The target is a DUF1129 domain-containing protein from Enterococcus.

Target sequence: MDYETKLKDECLIGIKEGRIEEKNRNARNIIIAFKANQAAPSFIFQFVKSAFKDDLTDEEIQQMIDEVEERN

Starting nanobody, numbered sequentially along the chain: EVQLVESGGGVVQPGRSLRLSCAASGFTFSNSQMHWVRQAPGKGLEWIGNIEDDSSTDYNPSLKSLVTISRDDSTNTLYLQMNSLRAEDTAIYYCARFTGGPVPVFYWGKGTLVTVSS

The predicted pose of the binder on its target:
């Protein structure tokens, strides 16, 4: 029996933290891809908000868009 | 292989309605998040809305009174109903599939042209 079938508070916290980090990476990669295809920031915002609506706030999305733009 | 094929575009008079279709193949349509996007001549991409696997919808606030997105999972088809069309609605309309995960994947159809002739 592997230990992954035994879930506890510590394990659930680790899974939740991994999910949040993956979500942020996923959203940034989408923003990068859209910017590479010359999509306007307003389109990127609306698309990302729709795709991740409950998982990202407006402020988080805007910050990610600004970060990708700044690295140019 | 994922394929998305839009149809139903053409020339339409202002004030009329038009329904676009998007035929999907190569993936499990019934568990997919699908989007409609358009691009008017000389303008950037504009997000129209999405529909979730449970058929819940979300729309661009500027378009929400004019458009309705629906899906038919038995025919793997996504629909966009557009009402009260205006010249500014002239655009190429694309359907898009989004999947989350470590490497996000989105696919675009070839688009269907809608021309609203005054």
């Amino acid at each position: 029996m592997d230990y992954e079938t035994k879930l506890k508070d510590e394990c659930l916290i680790g899974i939740k933290e991994g999910r949040i980090e993956e979500k942020n990476r996923n959203a940034r990669n989408i923003i990068i891809a859209f910017k590479a295809n010359q999509a306007a920031p307003s389109f990127i915002f609306q698309f990302v908000k729709s795709a991740f609506k409950d998982d990202l706030t407006d402020e988080e999305i805007q910050q990610m868009i600004d970060e990708v733009e700044e690295r140019n | 292989e994922v394929q998305l094929v839009e149809s139903g575009g053409g020339v339409v008079q202002p004030g009329r309605s038009l329904r676009l279709s998007c035929a999907a193949s190569g993936f499990t349509f019934s568990n997919s998040q699908m989007h409609w996007v358009r691009q008017a001549p000389g303008k950037g991409l504009e997000w129209i809305g999405n529909i979730e696997d449970d058929s819940s919808t979300d729309y661009n606030p500027s378009l929400k009174s004019l458009v309705t997105i629906s899906r038919d999972d038995s025919t793997n088809t996504l629909y966009l109903q557009m009402n009260s069309l205006r010249a500014e609605d002239t655009a190429i309309y694309y359907c898009a599939r989004f999947t989350g995960g470590p490497v996000p994947v989105f696919y675009w159809g070839k688009g269907t042209l809608v021309t609203v002739s005054s």

All structures here are modeled, and the effects on binding are estimates that no experiment has checked.

## Candidate 1: P104->A

Binder P104 sits in CDR3, with no contacts to assign because the starting design cannot be placed reliably. Alanine is predicted to be beneficial, and this candidate becomes the incumbent. A104 rests against target N26 and hydrogen-bonds to it through the backbone. Replacing proline frees an amide NH and relaxes the loop, either of which could allow that bond.

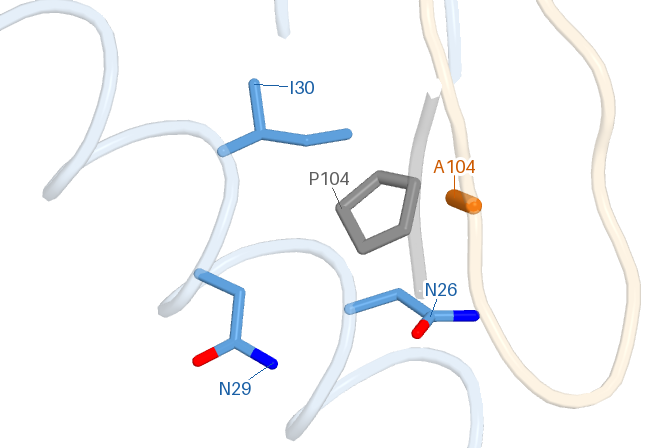
P104->A near target N26, N29 and I30, with the old side chain gray, the new one orange and target residues blue. Dashes in these pictures mark polar contacts in a single prediction; the text follows the consensus of the predictions, so the two can differ.

## Candidate 2: Q33->V/G101->R

In CDR1, Q33 touches target A51 and hydrogen-bonds to its backbone, while the backbone of CDR3 G101 bonds to target N26. By the model, this candidate is far less likely to bind, so it is dropped. No dependable binding arrangement remains. Valine cannot reproduce glutamine's hydrogen bond and arginine may crowd the loop, but their effects cannot be separated.

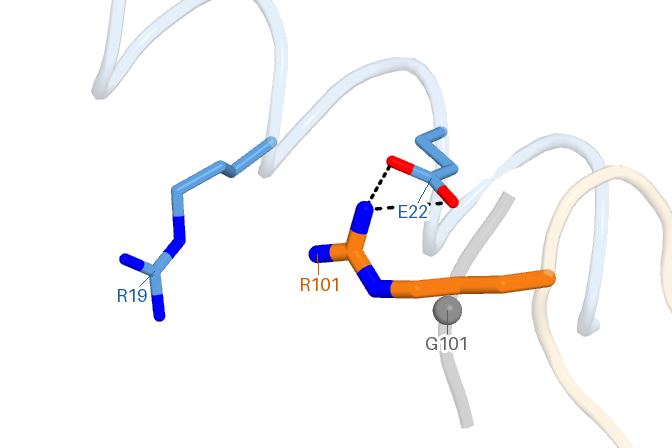
G101->R, shown with target R19 and E22.

## Candidate 3: D54->E/G101->H

D54 in CDR2 has no consistent target contact, and binder G101 has its backbone bond to target N26. The pair is predicted to be beneficial, and both substitutions carry forward.

The nanobody shifts, and H101 hydrogen-bonds to target E22 while binder E54 remains unengaged. Binder D58 now bonds to target S50, binder F98 meets target F47, and the binder's G100 backbone picks up target N26. Binder H35, V37 and P102 lose contacts with target S50, F47 and R25, respectively. Histidine is a plausible partner for glutamate, though neither substitution is tested alone.

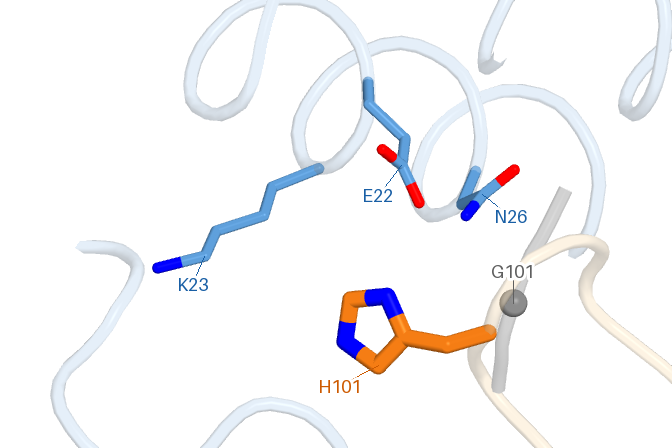
G101->H with target E22, K23 and N26, the old binder overlaid on the new pose.

## Candidate 4: D58->Y

D58 in CDR2 hydrogen-bonds to target S50. Tyrosine is predicted to be deleterious, leaving the incumbent in place. The ring lies against target S50 and K53, but the hydrogen bond disappears, as does the contact between binder H35 and target A51. The added surface apparently fails to compensate.

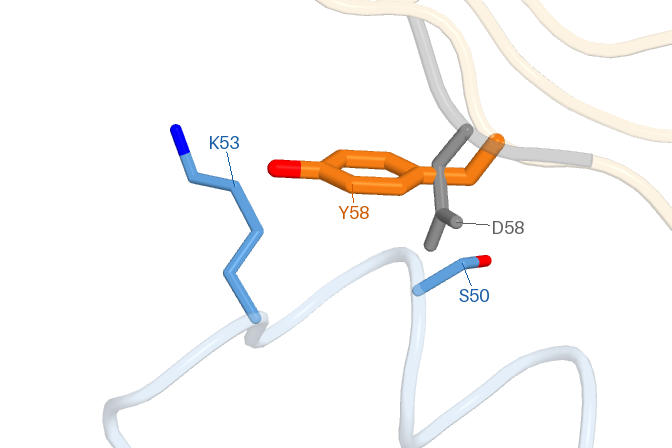
D58->Y beside target S50 and K53.

## Candidate 5: N50->I

Binder N50, also in CDR2, hydrogen-bonds to the backbone and side chain of target S50. With isoleucine, the model finds binding less likely, so asparagine stays. I50 still touches the serine but has no polar group to offer it, and binder D58 loses its bond there too. This suggests that the asparagine supports a small polar network.

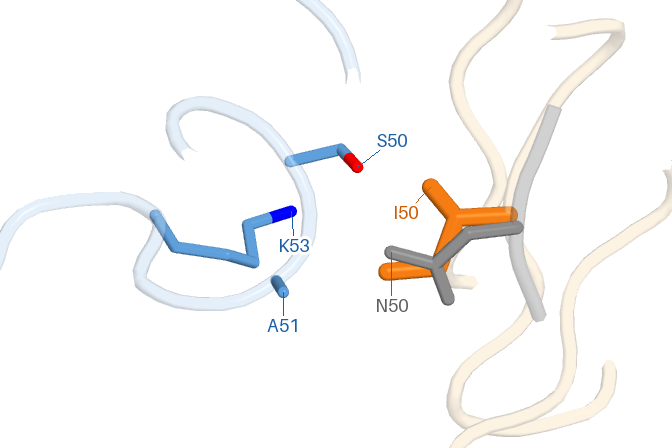
N50->I with target S50, A51 and K53.

## Candidate 6: D58->G/V105->P

Binder D58 bonds to target S50, whereas V105 in CDR3 has no persistent partner. Together the substitutions are predicted to be strongly deleterious and are discarded. The model no longer settles on a placement. Glycine removes a hydrogen-bonding side chain and proline may distort CDR3, so either or both could be responsible.

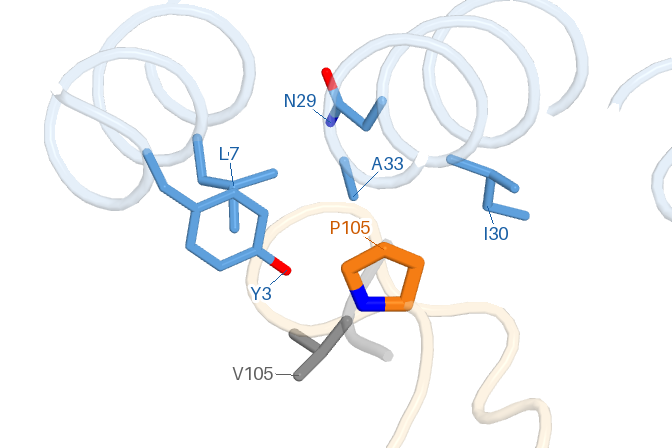
V105->P with target Y3, L7, N29, I30 and A33.

## Candidate 7: D58->L

Leucine replaces the binder aspartate that bonds to target S50, offering a similar branched shape without the charge. The candidate is less likely to bind, by the model, and D58 is retained. L58 touches the serine without a hydrogen bond. As with tyrosine, mere contact seems a poor substitute for a carboxylate accepting a bond from the hydroxyl.

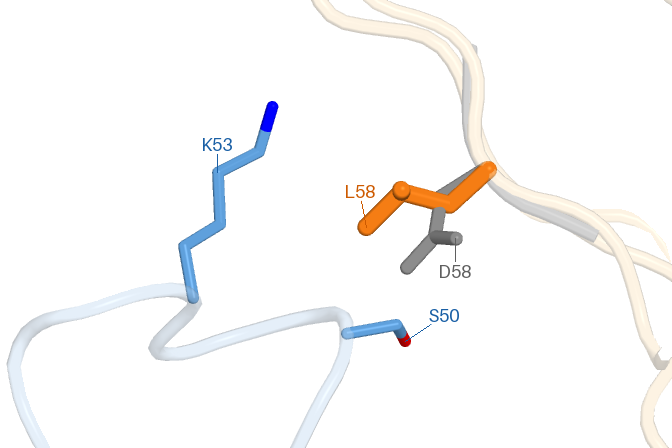
D58->L next to target S50 and K53.

## Candidate 8: F106->V

F106 in CDR3 lies against target F34 and F47. Valine is predicted to be beneficial and joins the incumbent. V106 keeps the contact with target F47, while the binder's framework W108 takes over target F34. The smaller side chain probably makes room for tryptophan, letting the hydrophobic surfaces fit together more closely.

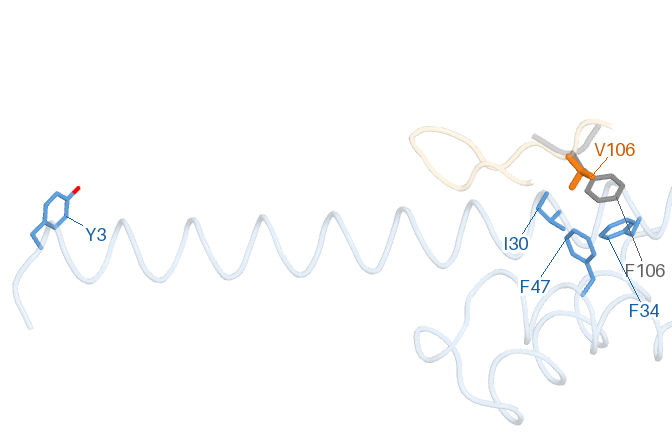
F106->V among target Y3, I30, F34 and F47.

## Candidate 9: E52->D

E52 in CDR2 rests against K53, a target loop residue. Shortening it to aspartate is predicted to be roughly neutral, and the incumbent stands. D52 keeps the contact and adds a salt bridge to the lysine. The cost of stripping water from the charges may offset their attraction.

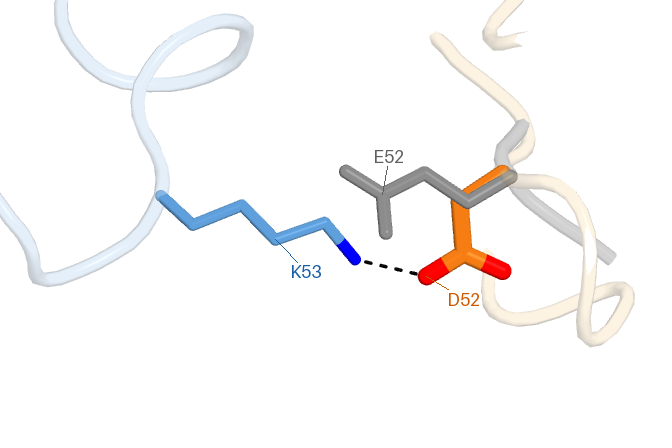
E52->D alongside target K53.

## Candidate 10: Q33->T/H35->W

Both positions are in CDR1, where Q33 touches target A51 and bonds to its backbone, and H35 contacts target F47 and A51. Binding becomes much less likely in the model, and neither substitution is kept. The complex has no reliable geometry. Threonine may be too short for the backbone bond and tryptophan too large for the site, but this pair cannot distinguish those explanations.

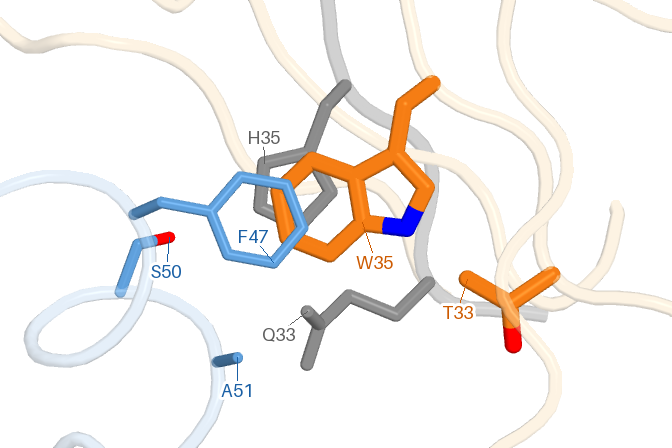
Q33->T/H35->W with target F47, S50 and A51.

## Candidate 11: H101->G/A104->P

These substitutions restore the starting residues at both CDR3 positions. Binder H101 bonds to target E22, and binder A104 touches target N26 and I30, with a backbone bond to the asparagine. The reversal is predicted to be deleterious, so histidine and alanine remain.

Proline preserves the packing but loses the backbone bond, consistent with its missing NH. Binder G101 bonds to target N26 through its backbone, but binder G100 and P102 stop doing so, and the bond to target E22 is gone. The combined disruption probably explains the result.

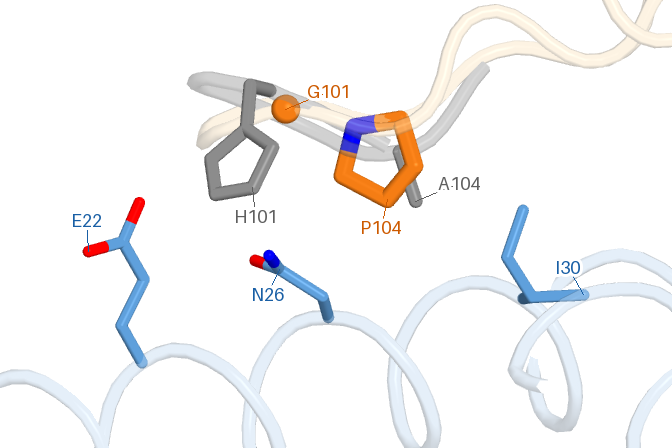
H101->G/A104->P with target E22, N26 and I30.

## Candidate 12: V103->H

V103 in CDR3 only grazes target N26. The histidine version is about as likely to bind, by the model, and is not adopted. H103 makes the same marginal contact, suggesting that this side chain contributes little.

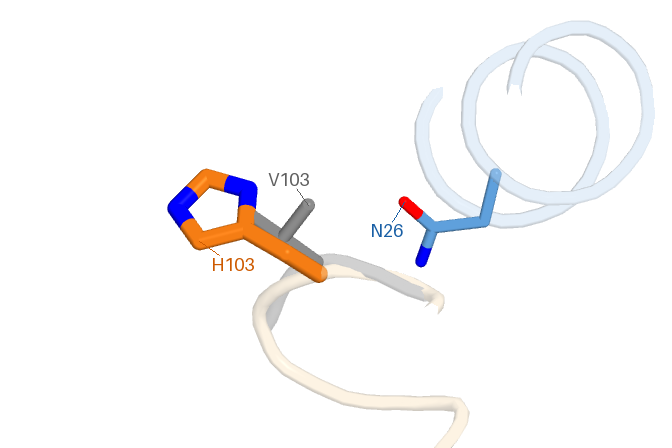
V103->H near target N26.

## Candidate 13: V105->H

In the incumbent, CDR3 V105 lightly brushes target I30. The prediction for histidine is essentially neutral, and valine stays. H105 engages the isoleucine no more closely, as might be expected at the edge of an interface.

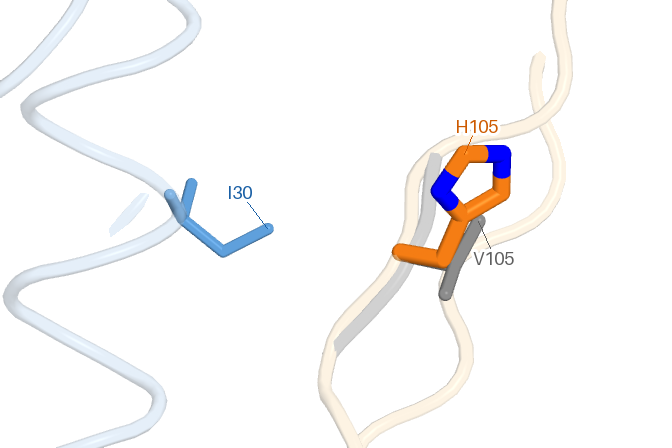
V105->H near target I30.

## Candidate 14: Q33->G

Glycine removes the CDR1 side chain that touches target A51 and bonds to its backbone. This is predicted to be highly deleterious, and the incumbent is unchanged. G33 makes no lasting contact. Binder N50 also loses its bond to the backbone of target S50, and binder D58 loses its bond to that serine. Changed alone here, Q33 appears to hold the neighboring polar contacts in register.

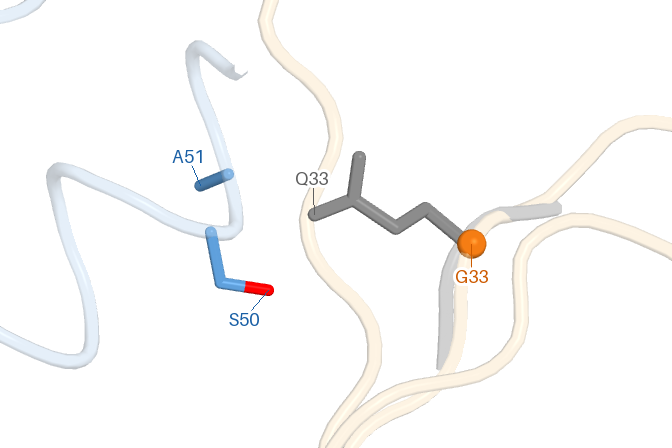
Q33->G with target S50 and A51.

## Candidate 15: N50->Q

Binder N50 bonds to the backbone and hydroxyl of target S50. Lengthening it to glutamine leaves the modeled likelihood of binding about the same, so it is not carried forward. Q50 preserves those bonds, and binder S56 gains one to target K53 without evident benefit. Taken with the isoleucine result, this suggests that the amide matters more than its exact reach.

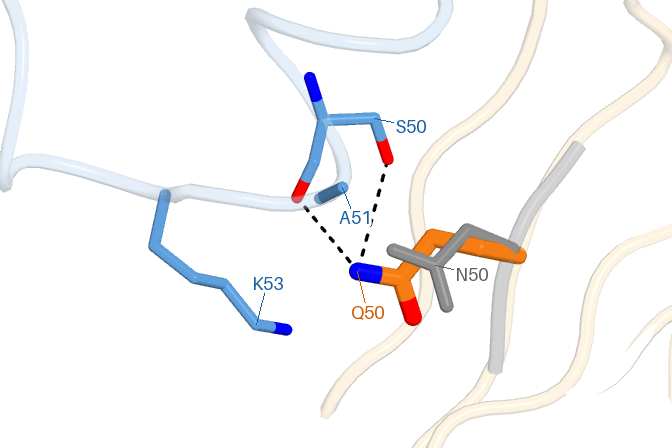
N50->Q beside target S50, A51 and K53.

## Candidate 16: H35->Q

H35 in CDR1 sits against target F47 and A51. The model makes the glutamine variant far less likely to bind, and histidine is retained. Q35 still reaches the phenylalanine but no longer the alanine. A flat, rigid ring may fill this space better, although the contacts alone do not explain so large a penalty.

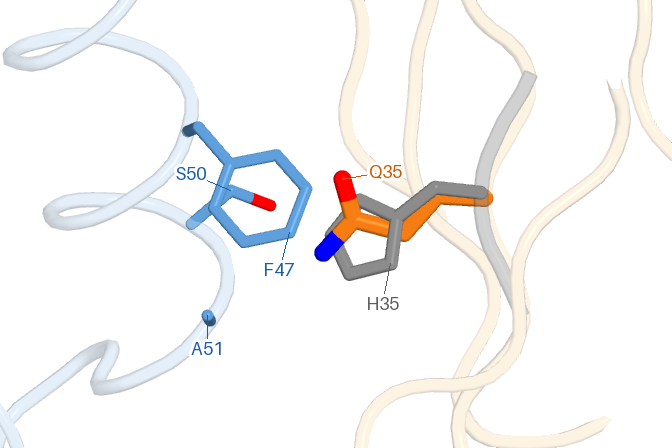
H35->Q with target F47, S50 and A51.

## The final design and what the target favors

The best design carries D54->E/G101->H/P104->A/F106->V. By the model, it is far more likely to bind than the start, with a confidently predicted interface.

Final sequence: EVQLVESGGGVVQPGRSLRLSCAASGFTFSNSQMHWVRQAPGKGLEWIGNIEDESSTDYNPSLKSLVTISRDDSTNTLYLQMNSLRAEDTAIYYCARFTGHPVAVVYWGKGTLVTVSS

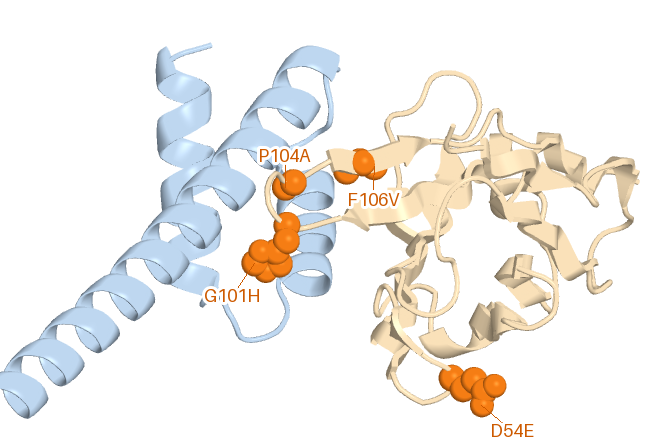
The whole final complex, with the target pale blue, the binder pale orange and side chains that differ from the start as orange spheres.

The predictions favor polar partners around target S50 and A51: glutamine at binder position 33, an amide at 50 and aspartate at 58, with histidine at 35 spanning target F47 and A51. Target N26 is best served by the CDR3 backbone at G100, P102 and A104, while binder H101 reaches target E22.

The target's hydrophobic residues call for well-fitted nonpolar cover. Framework V37, L45 and W47 meet target F43, and binder F98 contacts target I30, F47, A51 and F52, although none of these binder positions is varied. At binder position 106, valine is favored over phenylalanine, with binder W108 covering target F34.

On the binder, the predictions argue against removing the side chain at 33, swapping the ring at 35 for glutamine, putting hydrophobic residues at 50 or 58, and keeping proline at 104. Histidine at 103 or 105 is tolerated, and extra polar contacts to target K53 bring no clear predicted gain.